# Tuning a nanobody against a Fimbriimonas effector-binding domain

How do you cover a greasy patch of protein while also accommodating the charged and polar groups around it? That is the problem at this site on the effector-binding domain protein of a Fimbriimonas ginsengisoli transcriptional regulator. Phenylalanine, valine, methionine and proline share the surface with carboxylates, hydroxyls and exposed backbone, which are costly to strip of water unless they gain a new partner.

Target sequence: MDLIERSTVRLGTIRRVGPYGSEISHLFERLGQIAGPAGLFAAPGVETMALYHDDPRTTATNELRSDAAVTVPAGVPMPDGLTEFTLPGGRYARYVHIGPYDGLGDAWKRFTSDWMPKSGHIARTNVPVVENYMNMPGSVPDDQLRTELYIPIE

Starting nanobody: QVQLVESGGGSVQPGESLRLSCQASGRTFGVMTMAWYRQAPGKQRELVARITIEGITNYGDSAWGRFTISRDNTRNTVYLQMTSLNVEDTAVYYCNGIDVFYKKSDPPREYWGRGTQVTVSS

Backbone model:
Amino acid sequence: MDLIERSTVRLGTIRRVGPYGSEISHLFERLGQIAGPAGLFAAPGVETMALYHDDPRTTATNELRSDAAVTVPAGVPMPDGLTEFTLPGGRYARYVHIGPYDGLGDAWKRFTSDWMPKSGHIARTNVPVVENYMNMPGSVPDDQLRTELYIPIE
Amino acid sequence: QVQLVESGGGSVQPGESLRLSCQASGRTFGVMTMAWYRQAPGKQRELVARITIEGITNYGDSAWGRFTISRDNTRNTVYLQMTSLNVEDTAVYYCNGIDVFYKKSDPPREYWGRGTQVTVSS
């Protein structure tokens, strides 16, 4: 784990409300149906991420908000069906996960339950945590997938 | 469920060109890494070309410099432009897609077309 400074980024998002988990892939299917034809994945510097807005320890499972999101360049109109969200820049704690997506749950648990309490950093509560997909299945073997987890910090 | 349907195969003479198309049914094309594979009789299936959702391409050794993969996300279609064909290119060509955001539990979301025959003979 380490610290990074992120720039503010403009996102197009699709939201679900309910348990965090495997349902996110269906949300990305919907995102892809809009973002693909709109050319968003081909834009230079594209980031594709999941956003998790609520702490499952304090928010009821059926009220948890998660988004599938892709960056939308400045000056590009937001495609119909995507909601604009500004992910604030600033300091983030980063956990780098190398491996299959099946390991992301344990990675989040280690990051939030083990590392963050000992780190001396305070999580910001008005900014979602981020699961940022740095490469894609099919382009590398699953044991080389790189997913970066971000917790916004003060 | 996704179905992948190849077209554009056929018989050609050495030195000629062909363009293969693969159309995806269903709603996942925009989040799939797409690829072409081929299999000649008695040989193992081999990668020809791959293209990611970002448009990053990779080519198998036999395709380098002669074949071009491209995608049209508005038509849910991936293409393989083949030029300077020779007899060794005779094979069944298969469209392949991998959903890049699967999270597990069920089988991997990898899809295969039924294939289209390409025959190069003089």
């Amino acid at each position: 784990m380490d610290l990074i400074e992120r720039s503010t980024v403009r996102l197009g998002t699709i939201r679900r409300v309910g348990p965090y988990g495997s349902e996110i892939s269906h949300l990305f299917e919907r995102l892809g149906q809009i973002a693909g034809p709109a050319g968003l994945f081909a834009a230079p510097g594209v980031e594709t991420m999941a956003l998790y807005h609520d702490d499952p320890r304090t928010t009821a499972t059926n009220e948890l908000r998660s988004d599938a999101a892709v960056t939308v360049p400045a000056g590009v109109p937001m495609p119909d069906g995507l909601t604009e969200f500004t992910l604030p820049g600033g300091r983030y704690a980063r956990y780098v996960h190398i491996g299959p997506y099946d390991g992301l749950g344990d990675a989040w648990k280690r990051f939030t339950s083990d590392w963050m309490p000992k780190s001396g950093h305070i999580a910001r509560t008005n900014v979602p945590v981020v699961e940022n997909y740095m490469n894609m299945p099919g382009s590398v073997p699953d044991d080389q997938l790189r997913t970066e987890l971000y917790i916004p910090i003060e | 469920q996704v179905q992948l349907v190849e077209s554009g195969g056929g018989s050609v003479q050495p030195g000629e060109s062909l363009r293969l198309s693969c159309q995806a049914s269903g709603r996942t094309f925009g989040v799939m890494t797409m690829a072409w594979y081929r299999q000649a009789p008695g040989k193992q299936r081999e990668l020809v070309a791959r293209i990611t959702i970002e448009g990053i391409t990779n080519y198998g050794d036999s395709a380098w410099g002669r074949f071009t993969i491209s995608r049209d996300n508005t038509r849910n279609t991936v293409y393989l432009q083949m030029t300077s064909l020779n007899v060794e290119d005779t094979a069944v060509y298969y469209c392949n897609g991998i959903d890049v955001f699967y999270k597990k539990s069920d089988p991997p979301r990898e899809y295969w077309g039924r294939g289209t025959q390409v025959t190069v003979s003089s």

All structures and binding effects here are inferred by computation, and none has been observed experimentally. Numbering runs sequentially along each chain, without an antibody scheme. Every change is in the nanobody, and each mutant is built on and compared with the current lead, initially the starting design.

## p.Arg27Gly

The predicted effect of p.Arg27Gly, in CDR1, is negative. Arg27 forms a salt bridge with target Glu29 and meets target Gln33 through packing and a backbone hydrogen bond. Glycine removes the side chain and may loosen the loop, although the mutant cannot be placed reliably enough to say which matters.

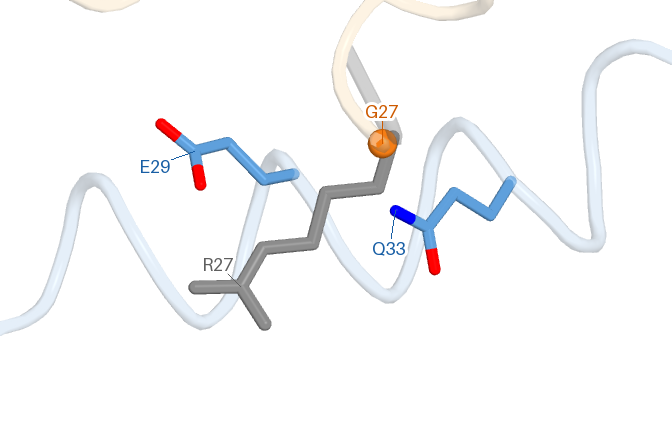
p.Arg27Gly beside target Glu29 and Gln33, with the old side chain in gray, the new residue in orange and target residues in blue. In every panel, a dashed line is a polar contact in that particular model; the text follows the consensus of the predictions, so the two can differ.

## p.Tyr102His

In CDR3, p.Tyr102His gives a poorer predicted binder. The tyrosine rests on target Pro137 and hydrogen-bonds to target Asp142. Histidine is shorter and may not reproduce those contacts, but the mutant's binding geometry is uncertain.

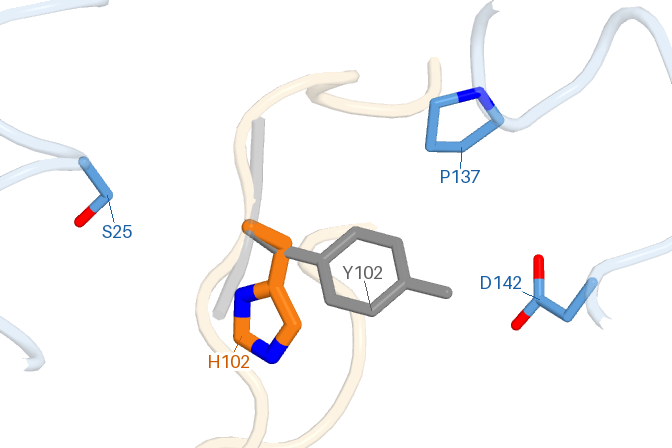
p.Tyr102His with target Ser25, Pro137 and Asp142.

## p.Glu54Trp

The CDR2 change p.Glu54Trp has a strongly negative predicted effect. Glu54 only grazes a nonpolar patch made of target Phe41, Ala42, Val46 and Met136. Tryptophan is hydrophobic enough for such a patch but may be too bulky, a guess that cannot be checked without a trustworthy model of the complex.

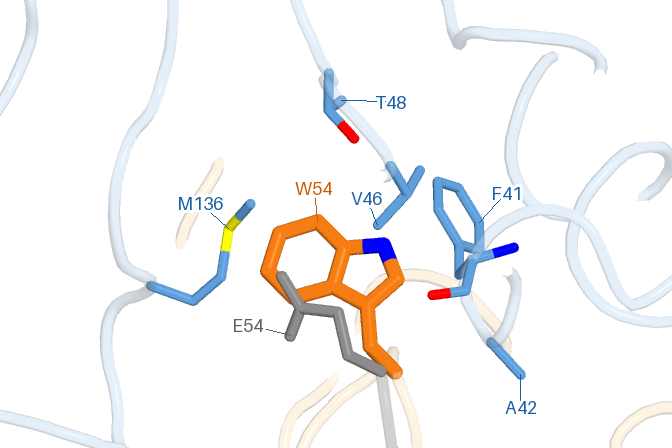
p.Glu54Trp laid onto the earlier design's pose, near target Phe41, Val46 and Met136.

## p.Glu54Tyr

With p.Glu54Tyr the predicted effect is positive, and this mutant becomes the current lead. Where glutamate hardly made contact, the ring settles against target Phe41, Val46 and Met136, and the tyrosine hydrogen-bonds to both the backbone and side chain of target Thr48.

A phenol seems to suit this spot because it offers a nonpolar face and a polar tip. Binder Phe101 loses its contact with target Met136, apparently an affordable trade.

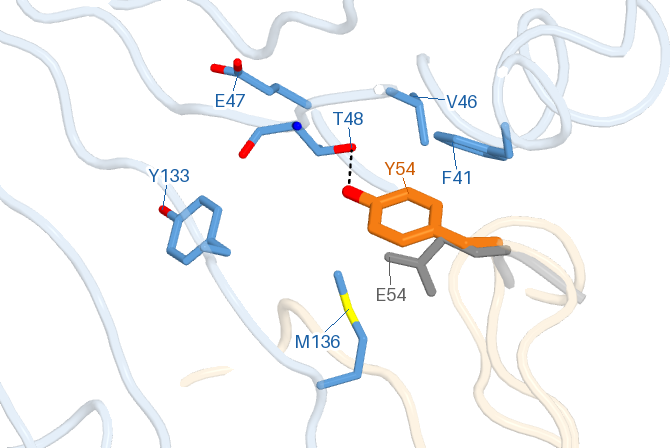
p.Glu54Tyr among target Phe41, Val46, Thr48 and Met136.

## p.Thr28Val

Making p.Thr28Val in CDR1 yields a poorer predicted binder. The two side chains have similar shapes and both lie against target Glu29, so the local contacts do not explain it. Elsewhere, binder Val100 loses its backbone hydrogen bond to target Tyr101, which may contribute.

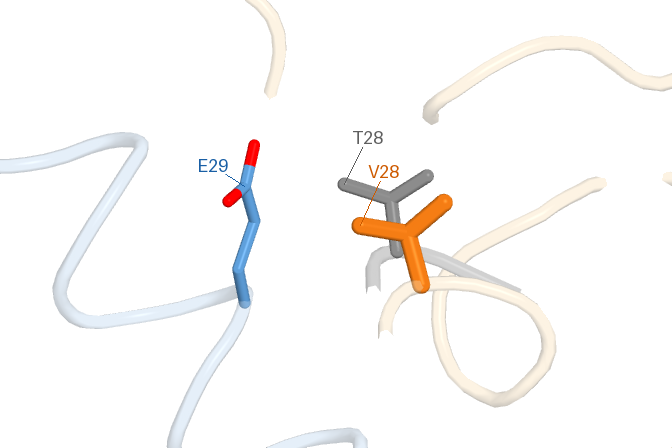
p.Thr28Val next to target Glu29.

## p.Ile98Gln

The CDR3 mutant p.Ile98Gln is a much poorer predicted binder. Isoleucine sits against target Pro137, whereas glutamine only brushes that proline and the adjacent Gly138. A branched hydrocarbon probably covers the proline ring better than a flexible amide that prefers water. A new contact between binder Tyr102 and target Tyr101 does not compensate.

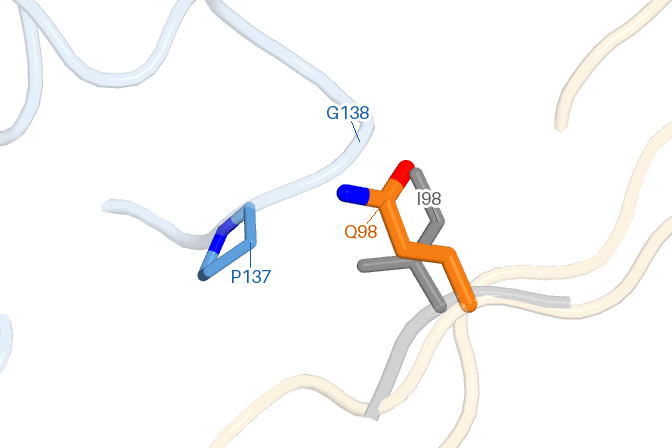
p.Ile98Gln beside target Pro137 and Gly138.

## p.Phe101Thr and p.Lys103Tyr

Together, the CDR3 changes p.Phe101Thr and p.Lys103Tyr have a strongly negative predicted effect. In the current lead, Phe101 nestles against target Phe28, Thr48 and Tyr133, and its backbone hydrogen-bonds to target Ser25. Binder Lys103 forms a salt bridge with target Glu131, and both touches and hydrogen-bonds to target Tyr133.

No dependable bound arrangement emerges for the mutant. Losing the ring at one position or the charge at the other could be responsible, and the two cannot be separated here.

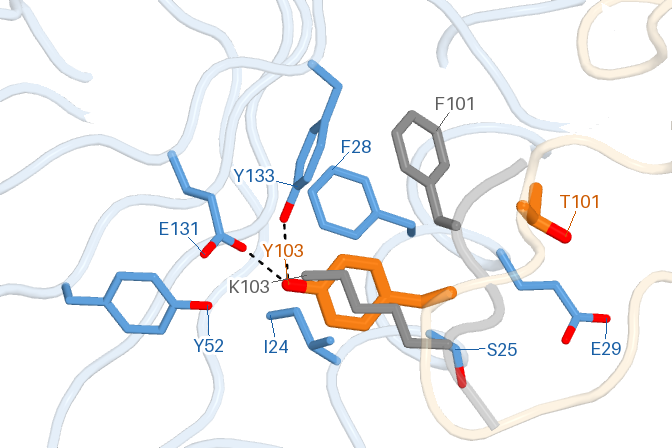
p.Phe101Thr and p.Lys103Tyr with target Ser25, Phe28, Glu131 and Tyr133.

## p.Thr33Tyr

A far poorer predicted binder results from p.Thr33Tyr in CDR1. Thr33 hydrogen-bonds to the backbone of target Pro137 and fits against target Gly138. Such a close approach to the main chain probably leaves little room for a ring, though where this mutant would sit is unresolved.

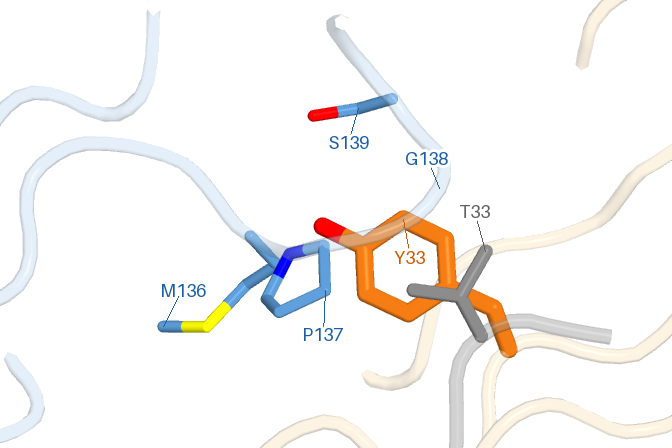
p.Thr33Tyr at the target loop from Met136 to Ser139.

## p.Tyr54Leu

For p.Tyr54Leu, the predicted effect is sharply negative. Leucine stays hydrophobic but lacks both the flat ring that covers target Phe41, Val46 and Met136 and a hydroxyl to offer target Thr48. The modelled complex is unreliable, but the outcome suggests that greasiness alone is insufficient at this CDR2 position.

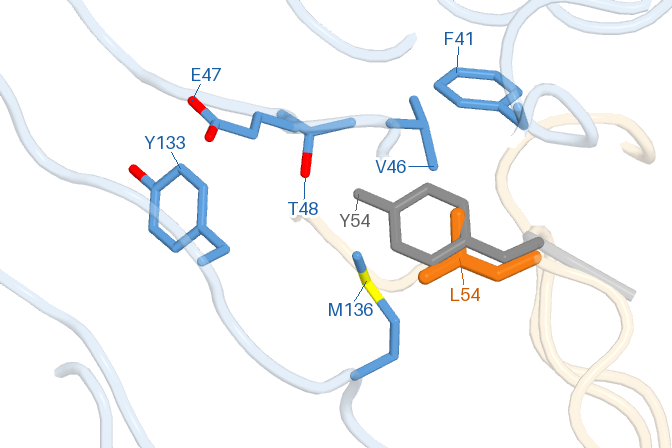
p.Tyr54Leu near target Phe41, Val46, Thr48 and Met136.

## p.Tyr54Phe

The p.Tyr54Phe mutant is also a much poorer predicted binder, with no well-defined placement on the target. Only the hydroxyl has been removed, which points to the hydrogen bonds with target Thr48. Since glutamate, tryptophan and leucine all trail tyrosine too, the position appears to need a single ring with a polar tip at the appropriate reach.

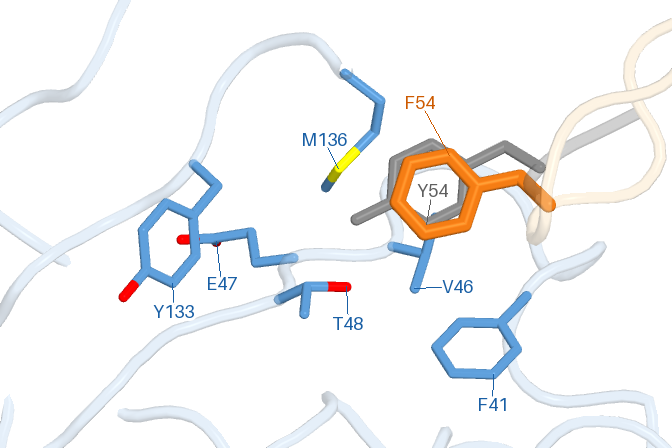
p.Tyr54Phe with target Phe41, Val46, Thr48 and Met136.

## p.Thr33Val

Back in CDR1, p.Thr33Val has a negative predicted effect. Valine touches target Met136 but gives up threonine's hydrogen bond to the target Pro137 backbone and its contact with Gly138. The penalty is milder than with tyrosine, suggesting that both small size and the hydroxyl count.

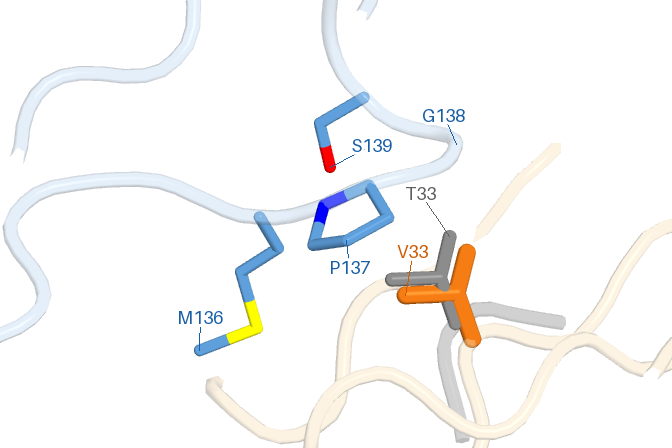
p.Thr33Val alongside target Met136, Pro137 and Gly138.

## p.Thr28Val and p.Asp99His

Combining p.Thr28Val with p.Asp99His gives a better predicted binder, and both changes pass into the current lead. Val28 lies against target Glu29 just as threonine did. In CDR3, Asp99 had no lasting partner, while His99 contacts target Ser25 and Glu29 and hydrogen-bonds to the latter.

Because p.Thr28Val alone was unfavorable on the same background, the gain probably comes from histidine. It replaces a negative charge near a target carboxylate with a hydrogen-bond donor. Whether valine helps in its company is untested.

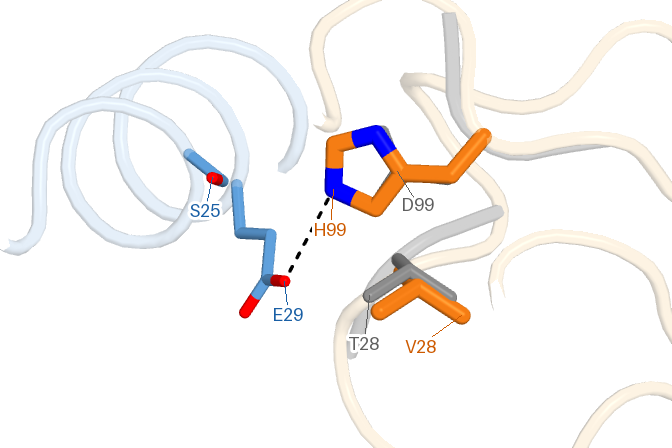
p.Thr28Val and p.Asp99His with target Ser25 and Glu29.

## p.Arg109Gly

The predicted effect of p.Arg109Gly in CDR3 is negative. Arg109, which paired with target Glu29 in the starting design, forms a salt bridge with target Asp142 in the current lead. Glycine makes no persistent contact, so the lost charge pair is the simplest explanation, perhaps along with added loop flexibility.

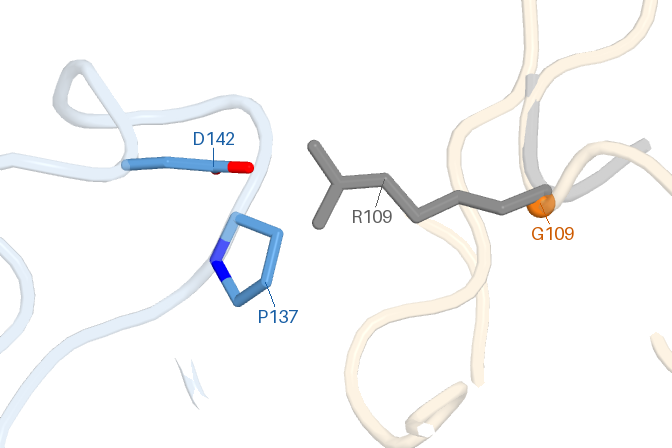
p.Arg109Gly near target Pro137 and Asp142.

## p.Val100Asn and p.Arg109Gln

The double mutant carrying p.Val100Asn and p.Arg109Gln is a poorer predicted binder. Asn100 keeps valine's backbone hydrogen bond to target Tyr101 and its packing against target Met136 and Pro137, and adds a hydrogen bond to that proline's backbone. Binder Phe101 also regains target Met136.

Gln109, however, loses the salt bridge to target Asp142 and finds no stable substitute. That fits the glycine result, but a cost from putting polar asparagine on a nonpolar surface cannot be excluded.

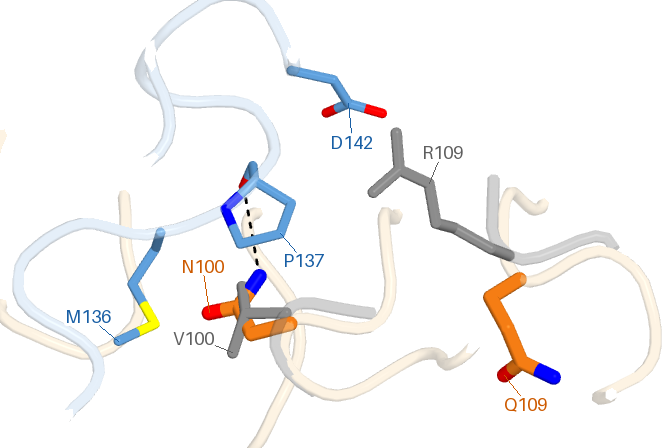
p.Val100Asn and p.Arg109Gln with target Met136, Pro137 and Asp142.

## p.Tyr102Val

The change p.Tyr102Val has a positive predicted effect and joins the current lead. By now the tyrosine has lost its starting contacts and only skims target Ser25 and Tyr101. Valine does the same, so the contacts do not explain the gain. A beta-branched residue might suit the loop's shape, and the earlier histidine was tested when the tyrosine still had interactions to lose.

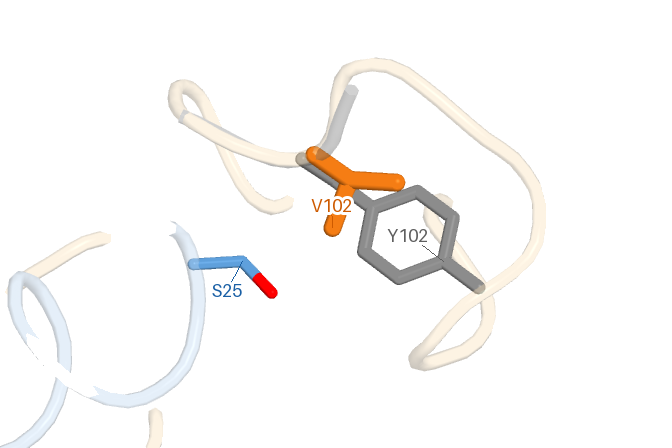
p.Tyr102Val beside target Ser25.

## p.Phe101Val and p.Lys104Arg

Pairing p.Phe101Val with p.Lys104Arg produces a far poorer predicted binder. Val101 contacts target Ser25 and Glu29 in place of Phe28, Thr48 and Tyr133. Arg104 loses lysine's salt bridge to target Asp102 and makes only glancing contact with target Ser25 and Glu29.

The disturbance spreads through CDR3. Binder Lys103 gains target Ile24 but loses its hydrogen bond to target Tyr133, while binder His99 and Arg109 let go of target Ser25 and Asp142, respectively. Both mutants lacking Phe101 fare badly, suggesting that its ring anchors the loop, though neither isolates it.

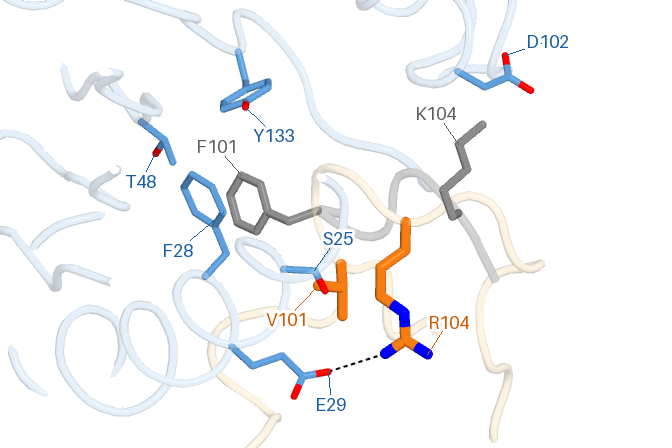
p.Phe101Val and p.Lys104Arg with target Ser25, Phe28, Glu29, Thr48, Asp102 and Tyr133.

## p.Pro108Asn

With p.Pro108Asn in CDR3, the nanobody is a better predicted binder, and the change is kept. Neither residue holds a consistent contact with the target, so the effect is presumably indirect, perhaps from lifting proline's backbone restriction.

Binder Thr52, Ile98 and Lys103 gain contacts with target Met136, Gly138 and Asp102, respectively. In exchange, binder His99 leaves target Ser25, and binder Lys103 gives up target Tyr101 and its salt bridge with target Glu131. The contacts alone do not show why this trade is favorable.

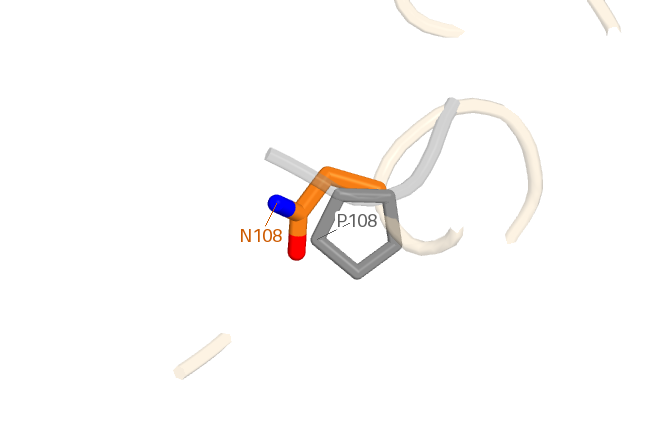
p.Pro108Asn, with no target residue near enough to draw.

## The final design

The best design overall carries p.Thr28Val, p.Glu54Tyr, p.Asp99His, p.Tyr102Val and p.Pro108Asn. It is a far better predicted binder than the starting nanobody, and its interface is modelled with confidence.

Final sequence: QVQLVESGGGSVQPGESLRLSCQASGRVFGVMTMAWYRQAPGKQRELVARITIYGITNYGDSAWGRFTISRDNTRNTVYLQMTSLNVEDTAVYYCNGIHVFVKKSDPNREYWGRGTQVTVSS

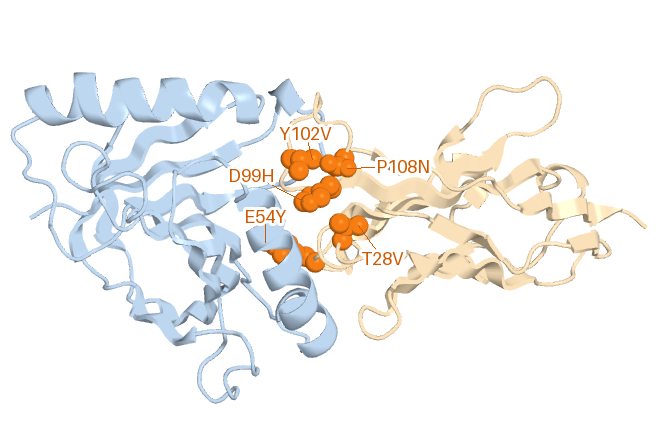
The whole final complex, with the target in pale blue, the binder in pale orange and side chains that differ from the start as orange spheres.

## What this target wants from a binder

The predictions favor nonpolar packing backed by well-placed hydroxyls. The clearest case is tyrosine at binder position 54, covering target Phe41, Val46 and Met136 while hydrogen-bonding to target Thr48. The target's Pro137 and Gly138 are best served by a small hydroxyl-bearing residue at binder position 33 and a branched hydrophobe at 98. Binder Phe101 appears to be a second aromatic anchor, against target Phe28 and Tyr133, although that evidence comes from paired changes.

Around the acidic residues, the predictions favor histidine over aspartate at binder position 99, facing target Glu29, and arginine at 109, facing target Asp142. Binder Arg27 is also worth keeping. Valine at binder position 102 and asparagine at 108 help despite little or no direct contact.

The models argue against removing the hydroxyl or adding bulk at binder positions 33 and 54, putting a polar amide at 98, cutting the arginines at 27 and 109 back to glycine and, more tentatively, shrinking the side chain at 101.